# Substitutions in a minibinder against a DUF4365 protein

The target was a DUF4365 domain-containing protein from Enterobacteriaceae.

Target sequence: NQTMKKYKKNGATGQAGEYYFAYWMVRNFKWPCRLLDIDVGIDAQVEIFEDEISTGDFFAVQIKSTVENDPDMSIDLSDFMYWQQLESQVILVRILMGDNHSEPVMYWKSFSKEYLDEIVMEMGTTGFQSKKVLFSESDKLTSESKDSWKEAILSDTDKRLIRVARSLLKSLK

Starting binder sequence: SEGQRLFRKLQRVNRKIARTVQLINMYLDEREASGDPNPPEINAQIAGNAATLERLLALHDRVKPARKAAKIRDAERRAARGQ

Here is the predicted structure of the unmutated complex.
Amino acid sequence: NQTMKKYKKNGATGQAGEYYFAYWMVRNFKWPCRLLDIDVGIDAQVEIFEDEISTGDFFAVQIKSTVENDPDMSIDLSDFMYWQQLESQVILVRILMGDNHSEPVMYWKSFSKEYLDEIVMEMGTTGFQSKKVLFSESDKLTSESKDSWKEAILSDTDKRLIRVARSLLKSLK
Amino acid sequence: SEGQRLFRKLQRVNRKIARTVQLINMYLDEREASGDPNPPEINAQIAGNAATLERLLALHDRVKPARKAAKIRDAERRAARGQ
Repeated sequence: NQTMKKYKKNGATGQAGEYYFAYWMVRNFKWPCRLLDIDVGIDAQVEIFEDEISTGDFFAVQIKSTVENDPDMSIDLSDFMYWQQLESQVILVRILMGDNHSEPVMYWKSFSKEYLDEIVMEMGTTGFQSKKVLFSESDKLTSESKDSWKEAILSDTDKRLIRVARSLLKSLK
Repeated sequence: SEGQRLFRKLQRVNRKIARTVQLINMYLDEREASGDPNPPEINAQIAGNAATLERLLALHDRVKPARKAAKIRDAERRAARGQ
């Protein structure tokens, strides 16, 4: 009944990508990155710090590594629906691992709850079970991306806050 | 940059909104726990904070599009310098 232990090439590529991402985040953003033992659609949690003090905000990060040179990839509807249910802001990190003589190249995209709602609605209407996510040069993860990550978490959280605030005012009438 | 300054302003406004929402909910919970459907002091706190929240939402509605427009201008300035 027990599955024989295997460490397939794809598993090694994925694990190497996770370690590279975690190292990179700590080194470049100074944000702790915790790799999760159970892969249920999220590989890591990244805690946001301001001036060495935790803000209490976390990203849920899905990491997808490849040895190919094409960053574009398909994401299943079930993954988008799972991300919808998380309280944390979700970021997809795509890593082109390259060969032993080159640095990996990382790309990222943020998935706000509003955007996820739109994606899931569209896929329900069309019946497609996956959606191709495209990455461009502007999506590369670099040290300059830190402010963009901060903006992504605050923008999504702020939209929810404003909706709650408006609803609260209406209820007080 | 202009966009960054307005982003920080928006953050400050939104933090005040969050605090005000928290206060209103606290007083609503206090009113429910009191057993009095119309306690005048608690109701005054709710009304005052609701007025504050309304003003803060109006400020948010002004700053958010101003920041969006500033981001566009910042991007146009960067493109012009790249020529």

All structures were modeled, and every effect on binding was predicted from them rather than measured.

## Trial 1: R67W

R67, on binder helix 2, lay against target E151 and formed a salt bridge with it. R67W left predicted binding essentially unchanged and was not kept. Tryptophan touched target E151 and L154, while binder H60 and K64 gained polar contacts with target D158, perhaps offsetting the lost bridge.

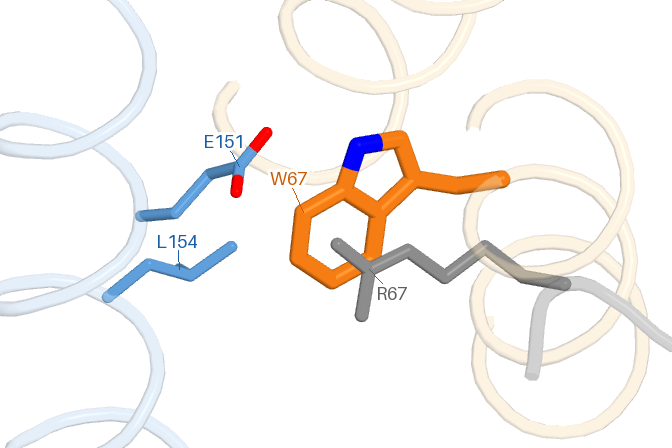
R67W beside target E151 and L154, with the old side chain gray, the new one orange and target residues blue. Dashes in these pictures mark polar contacts in a single prediction; only those that persist from model to model count as bonds in the text.

## Trial 2: D61E

D61E lengthened a helix 2 side chain that paired with target R166. It was computed to be neutral, so the starting design remained the current lead. Glutamate preserved the salt bridge, suggesting that charge mattered more than length.

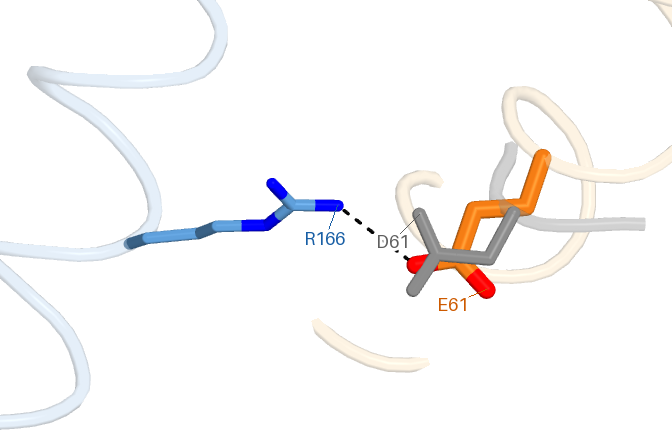
D61E with target R166.

## Trial 3: K68Q

K68Q removed a charge from a helix 2 position with no lasting target contact. The variant matched the current lead in silico and was set aside. Glutamine also stayed clear of the target.

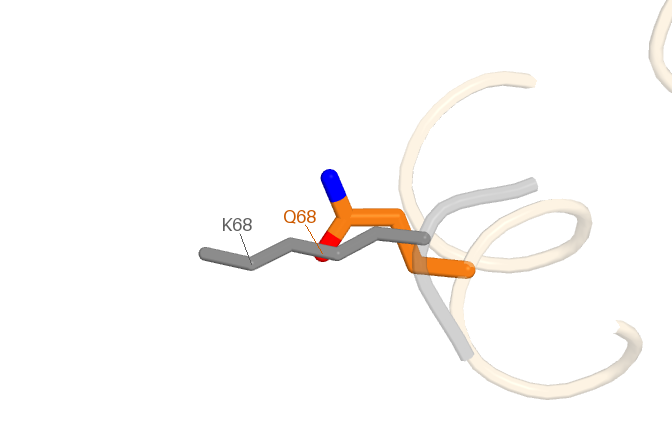
K68Q, with no target residue near enough to draw.

## Trial 4: F7M/A50I/R67K

F7, on binder helix 1, rested on target E151 and L154. On helix 2, A50 grazed target L169 and L172, and R67 paired with target E151. Together the substitutions were expected neither to help nor to hurt, and none was kept. I50 settled against L169 and L172 and K67 retained the bridge, but M7 made little contact, and binder I24 and I46 left target L172. Gains and losses may have canceled.

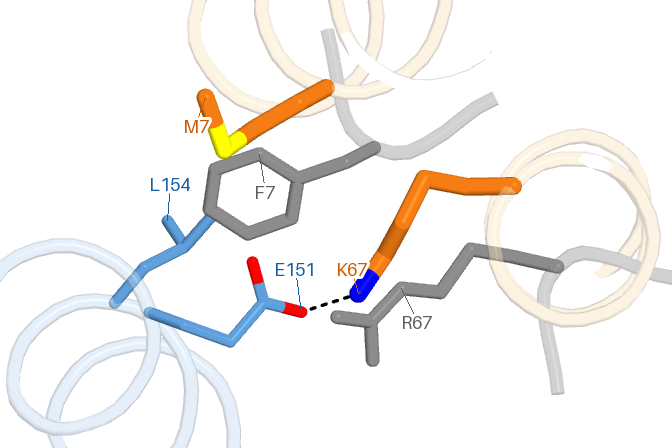
F7M/R67K with target E151 and L154.

## Trial 5: S1G

The binder's N-terminal S1 had no stable partner on the target. S1G made no appreciable difference to predicted binding and was dropped. Glycine was similarly unengaged.

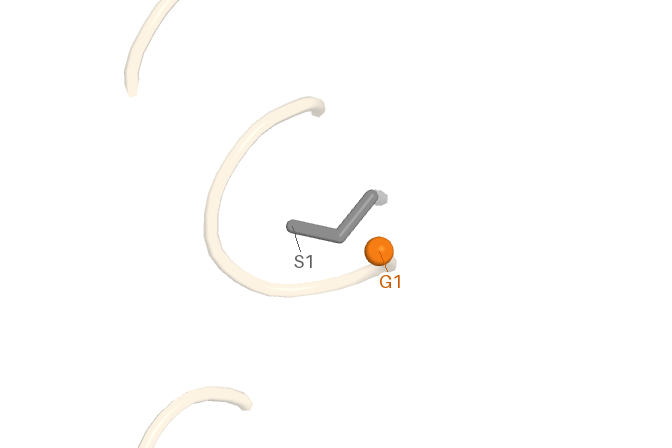
S1G, with no target residue within drawing range.

## Trial 6: Q11R

Q11, on binder helix 1, leaned on target L154. Q11R was predicted to improve binding greatly, and the variant became the current lead. Arginine formed salt bridges with target D57 and D158 and lay against I153, while binder S1 and Q4 engaged the target loop carrying E50 and D51. A long, positive side chain probably suited this acidic region and helped seat the start of helix 1.

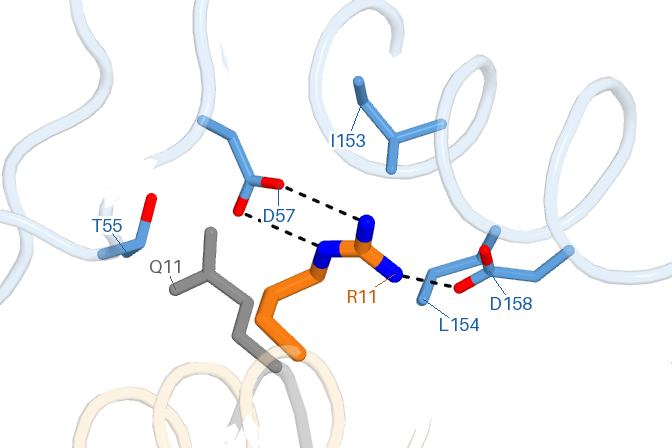
Q11R with target D57, I153, L154 and D158, the old binder overlaid on the new pose.

## Trial 7: R8A

In the current lead, binder R8 hydrogen-bonded to the backbone of target E50 and lay along E50 and I53. R8A underperformed in silico. Alanine only brushed target T55, and binder S1 and Q4 lost contact with target D51, suggesting that arginine helped hold this loop.

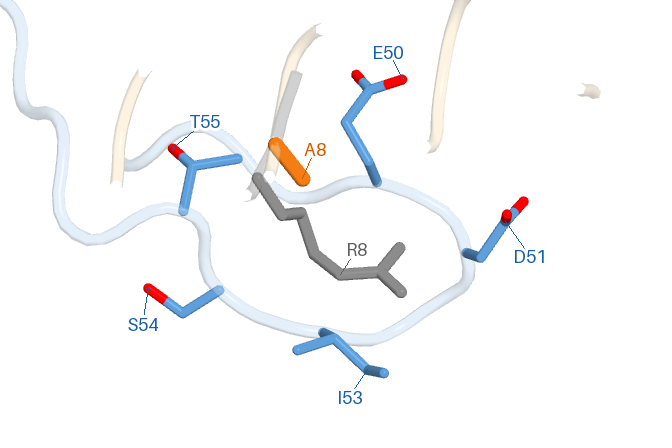
R8A with target E50, D51, I53 and T55.

## Trial 8: R8W

R8W put an aromatic ring in place of the same arginine, next to target E50 and I53. The substitution was computed to be unfavorable. Tryptophan covered target E50, I53 and T55 and hydrogen-bonded to D51, but the bond to the E50 backbone disappeared. Bulk apparently could not replace arginine's charge and bonding geometry.

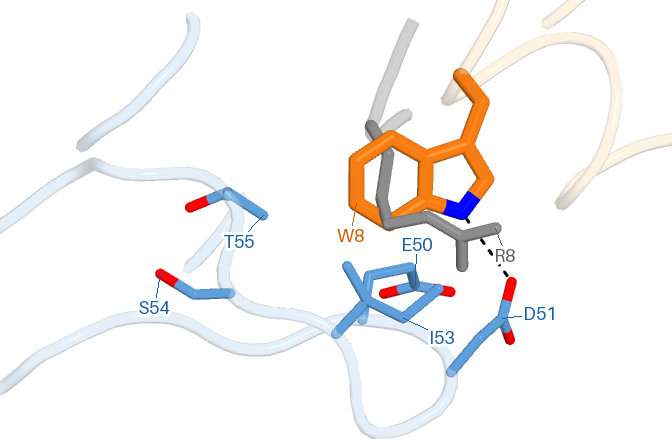
R8W with target E50, D51, I53 and T55.

## Trial 9: F7T/N14F/R15V

Binder F7 contacted target E50, T55, K150 and L154, and N14 hydrogen-bonded to target D158. Binder R15 engaged target D57 and the T55 backbone. The combination was expected to hurt binding. F14 spread across target L154, T157, D158 and L161, but T7 scarcely reached L154 and V15 had no steady partner. Those losses may have outweighed the new packing, although no substitution was tested alone.

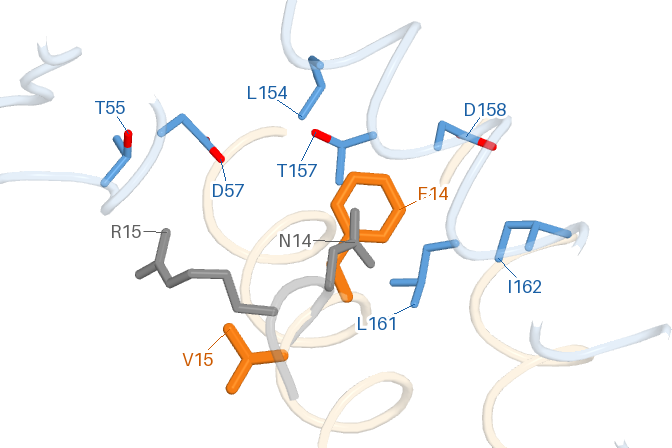
N14F/R15V with target T55, D57, L154, T157, D158 and L161.

## Trial 10: Q4W/R15H/R67E

Binder Q4 sat against target E50 and D51, R15 engaged target T55 and D57, and R67 bridged to target E151 near K150 and L154. Replacing all three was predicted to impair binding. W4 merely skimmed target D147, and neither H15 nor E67 held a contact. Weaker engagement of both the loops and E151 was a plausible joint cause.

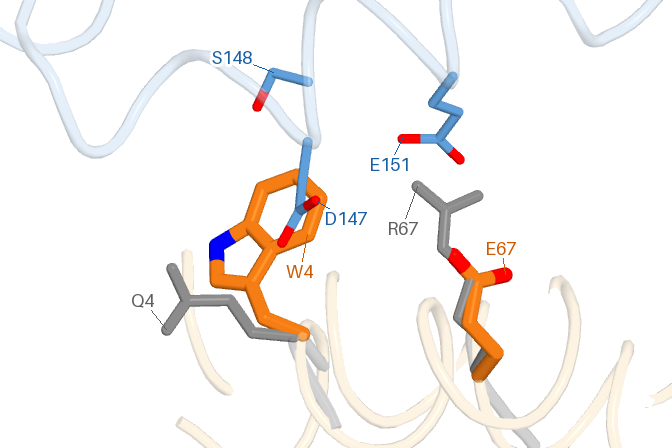
Q4W/R67E with target D147, S148 and E151, the old binder overlaid on the new pose.

## Trial 11: L53A/D61R/K71Y

On binder helix 2, L53 nestled against target A165 and L169, while D61 and K71 paired with target R166 and E151, respectively. This variant underperformed the current lead by a wide margin in silico. A53 retained only L169, R61 brought a positive charge near R166, and Y71 touched target D147 instead of E151. Reduced packing and disrupted charge pairing probably outweighed new bridges from binder R78 to target E144 and D147.

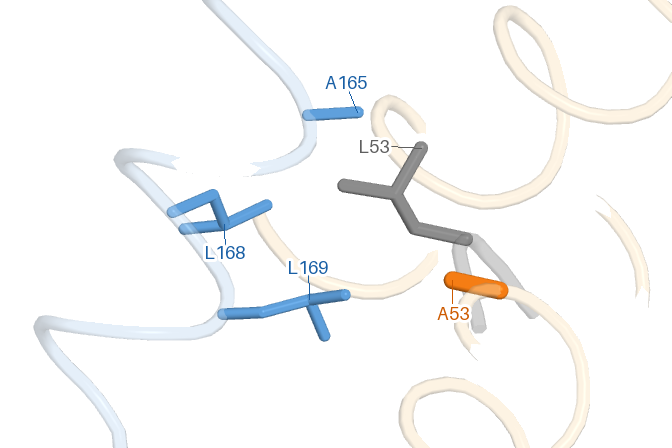
L53A with target A165, L168 and L169.

## Trial 12: I17E/E54R/K68Q

Binder I17 touched target L161, E54 touched target L169, and K68 had no regular partner. The set was computed to be strongly favorable and joined Q11R in the current lead. E17 only grazed target L161 and I162, R54 stayed on L169, and Q68 remained free. Binder R11 and N14 shifted from target D158 to T157, while binder K64 bridged to D158. These contacts did not readily explain so large a gain. K68Q had been neutral in the starting design, but no single substitution could be credited.

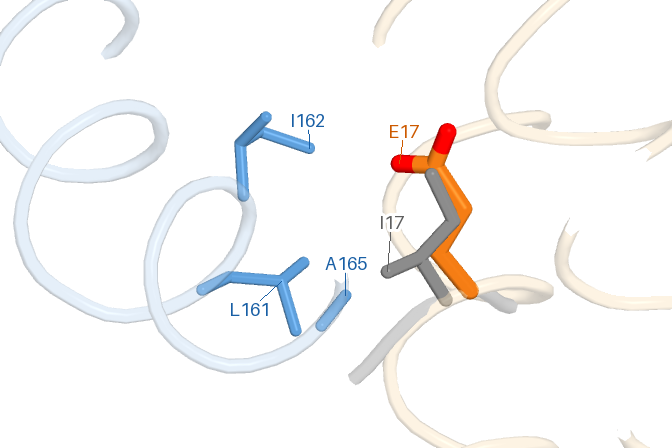
I17E with target L161, I162 and A165.

## Trial 13: S1Y

By this stage, binder S1 made a backbone hydrogen bond to target D51. S1Y was expected to hurt binding substantially. Tyrosine made only glancing contact with D51, and binder Q4 also lost that residue. The ring may have unsettled a loop contact that had not yet formed when glycine was tolerated.

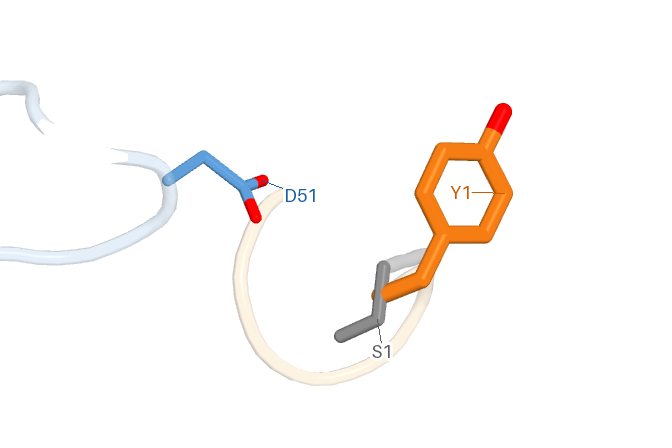
S1Y with target D51.

## Trial 14: Q4R/A18K/K64F

Binder Q4 contacted target E50 and D51, A18 rested on target L161, and K64 paired with target D158. The substitutions were predicted to impair binding severely. R4 and K18 gained salt bridges to target D51 and E87, respectively, but F64 could only lie against D158. Binder S1 also lost its bond to D51, and R11 left target I153. The new bridges apparently did not compensate, though the individual effects remained unresolved.

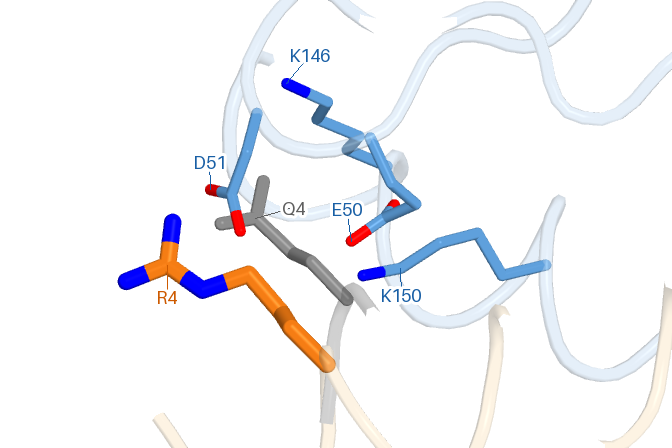
Q4R with target E50, D51, K146 and K150.

## Trial 15: D61K

D61K reversed the charge of the binder residue paired with target R166. It was computed to be highly unfavorable. Lysine found no lasting contact. Together with the tolerated glutamate and the poor result of the variant containing D61R, this pointed to a need for negative charge here.

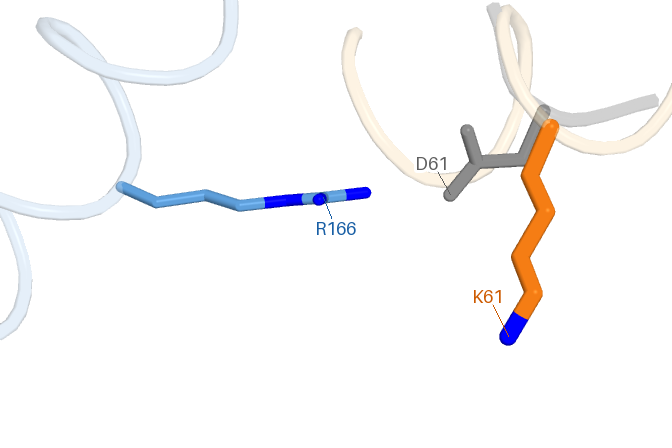
D61K with target R166.

## Trial 16: R67E

R67E, now tested alone, replaced the binder arginine that bridged to target E151 near K150. The variant greatly underperformed in silico. It could not be placed reliably on the target, so its contacts were uncertain. Because tryptophan and lysine had been tolerated earlier, repulsion from E151 seemed a likelier cause than loss of the bridge alone.

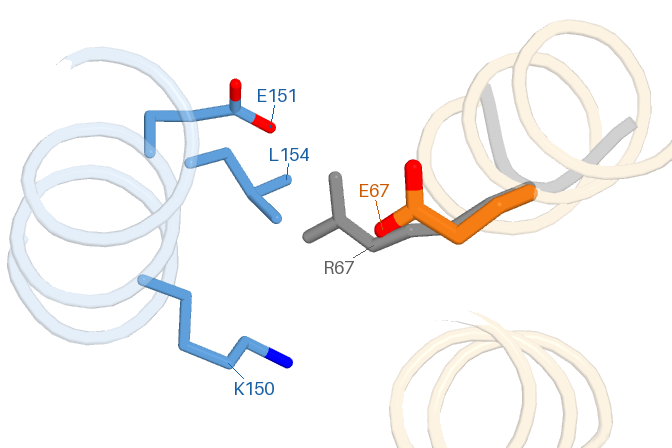
R67E with target K150, E151 and L154, the variant overlaid on the earlier design's pose.

## Trial 17: R11Y

Binder R11 paired with target D57, lay against I153 and hydrogen-bonded to T157. R11Y was predicted to impair binding sharply, and the current lead was retained. Tyrosine touched and hydrogen-bonded to D57 but lost I153 and T157, while binder S1 and Q4 released the target loop. Like the original glutamine, it probably lacked the charge needed to anchor this region.

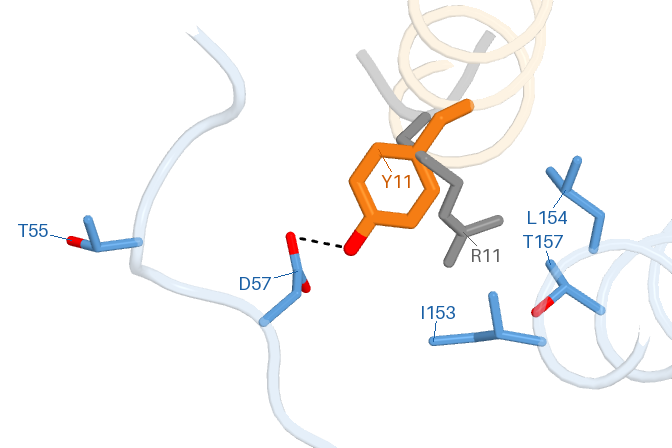
R11Y with target D57, I153 and T157.

## Final design and target preferences

The best design carried Q11R/I17E/E54R/K68Q. It far outperformed the starting binder in silico, and its interface was modeled with confidence.

Final binder sequence: SEGQRLFRKLRRVNRKEARTVQLINMYLDEREASGDPNPPEINAQIAGNAATLRRLLALHDRVKPARQAAKIRDAERRAARGQ

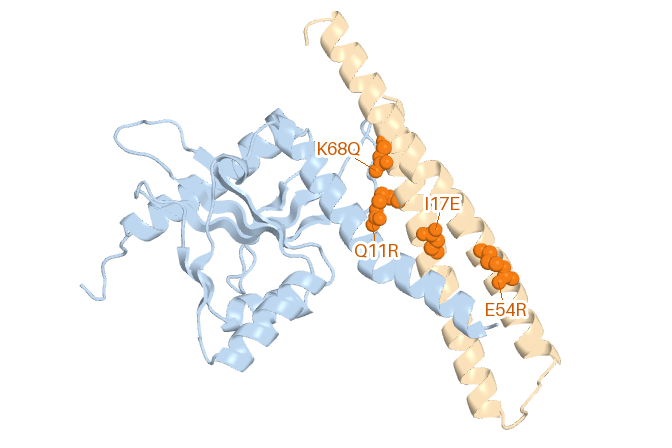
The final complex, with the target pale blue, the binder pale orange and side chains that differ from the start as orange spheres.

The predictions favored arginines on binder helix 1 facing the target's acidic loops: R11 at D57, and R8 at E50 and D51. A small residue at binder position 1 appeared to suit the D51 contact. On helix 2, they favored an acid at position 61 opposite target R166. Binder K64 met target D158, and R67 and K71 met target E151, although position 67 had tolerated an uncharged residue in the starting design.

Nonpolar side chains completed the modeled interface. Binder F7 and L10 covered target L154, while A18, V21, I24, L28, I46, L53 and L57 lined the target helix from L161 to L172. None of these was tested individually.

The predictions disfavored charge reversal at binder positions 61 and 67, alanine at position 8, and the aromatic replacements tried at positions 1, 8 and 11. Added contacts elsewhere generally did not make up for disturbing these polar anchors.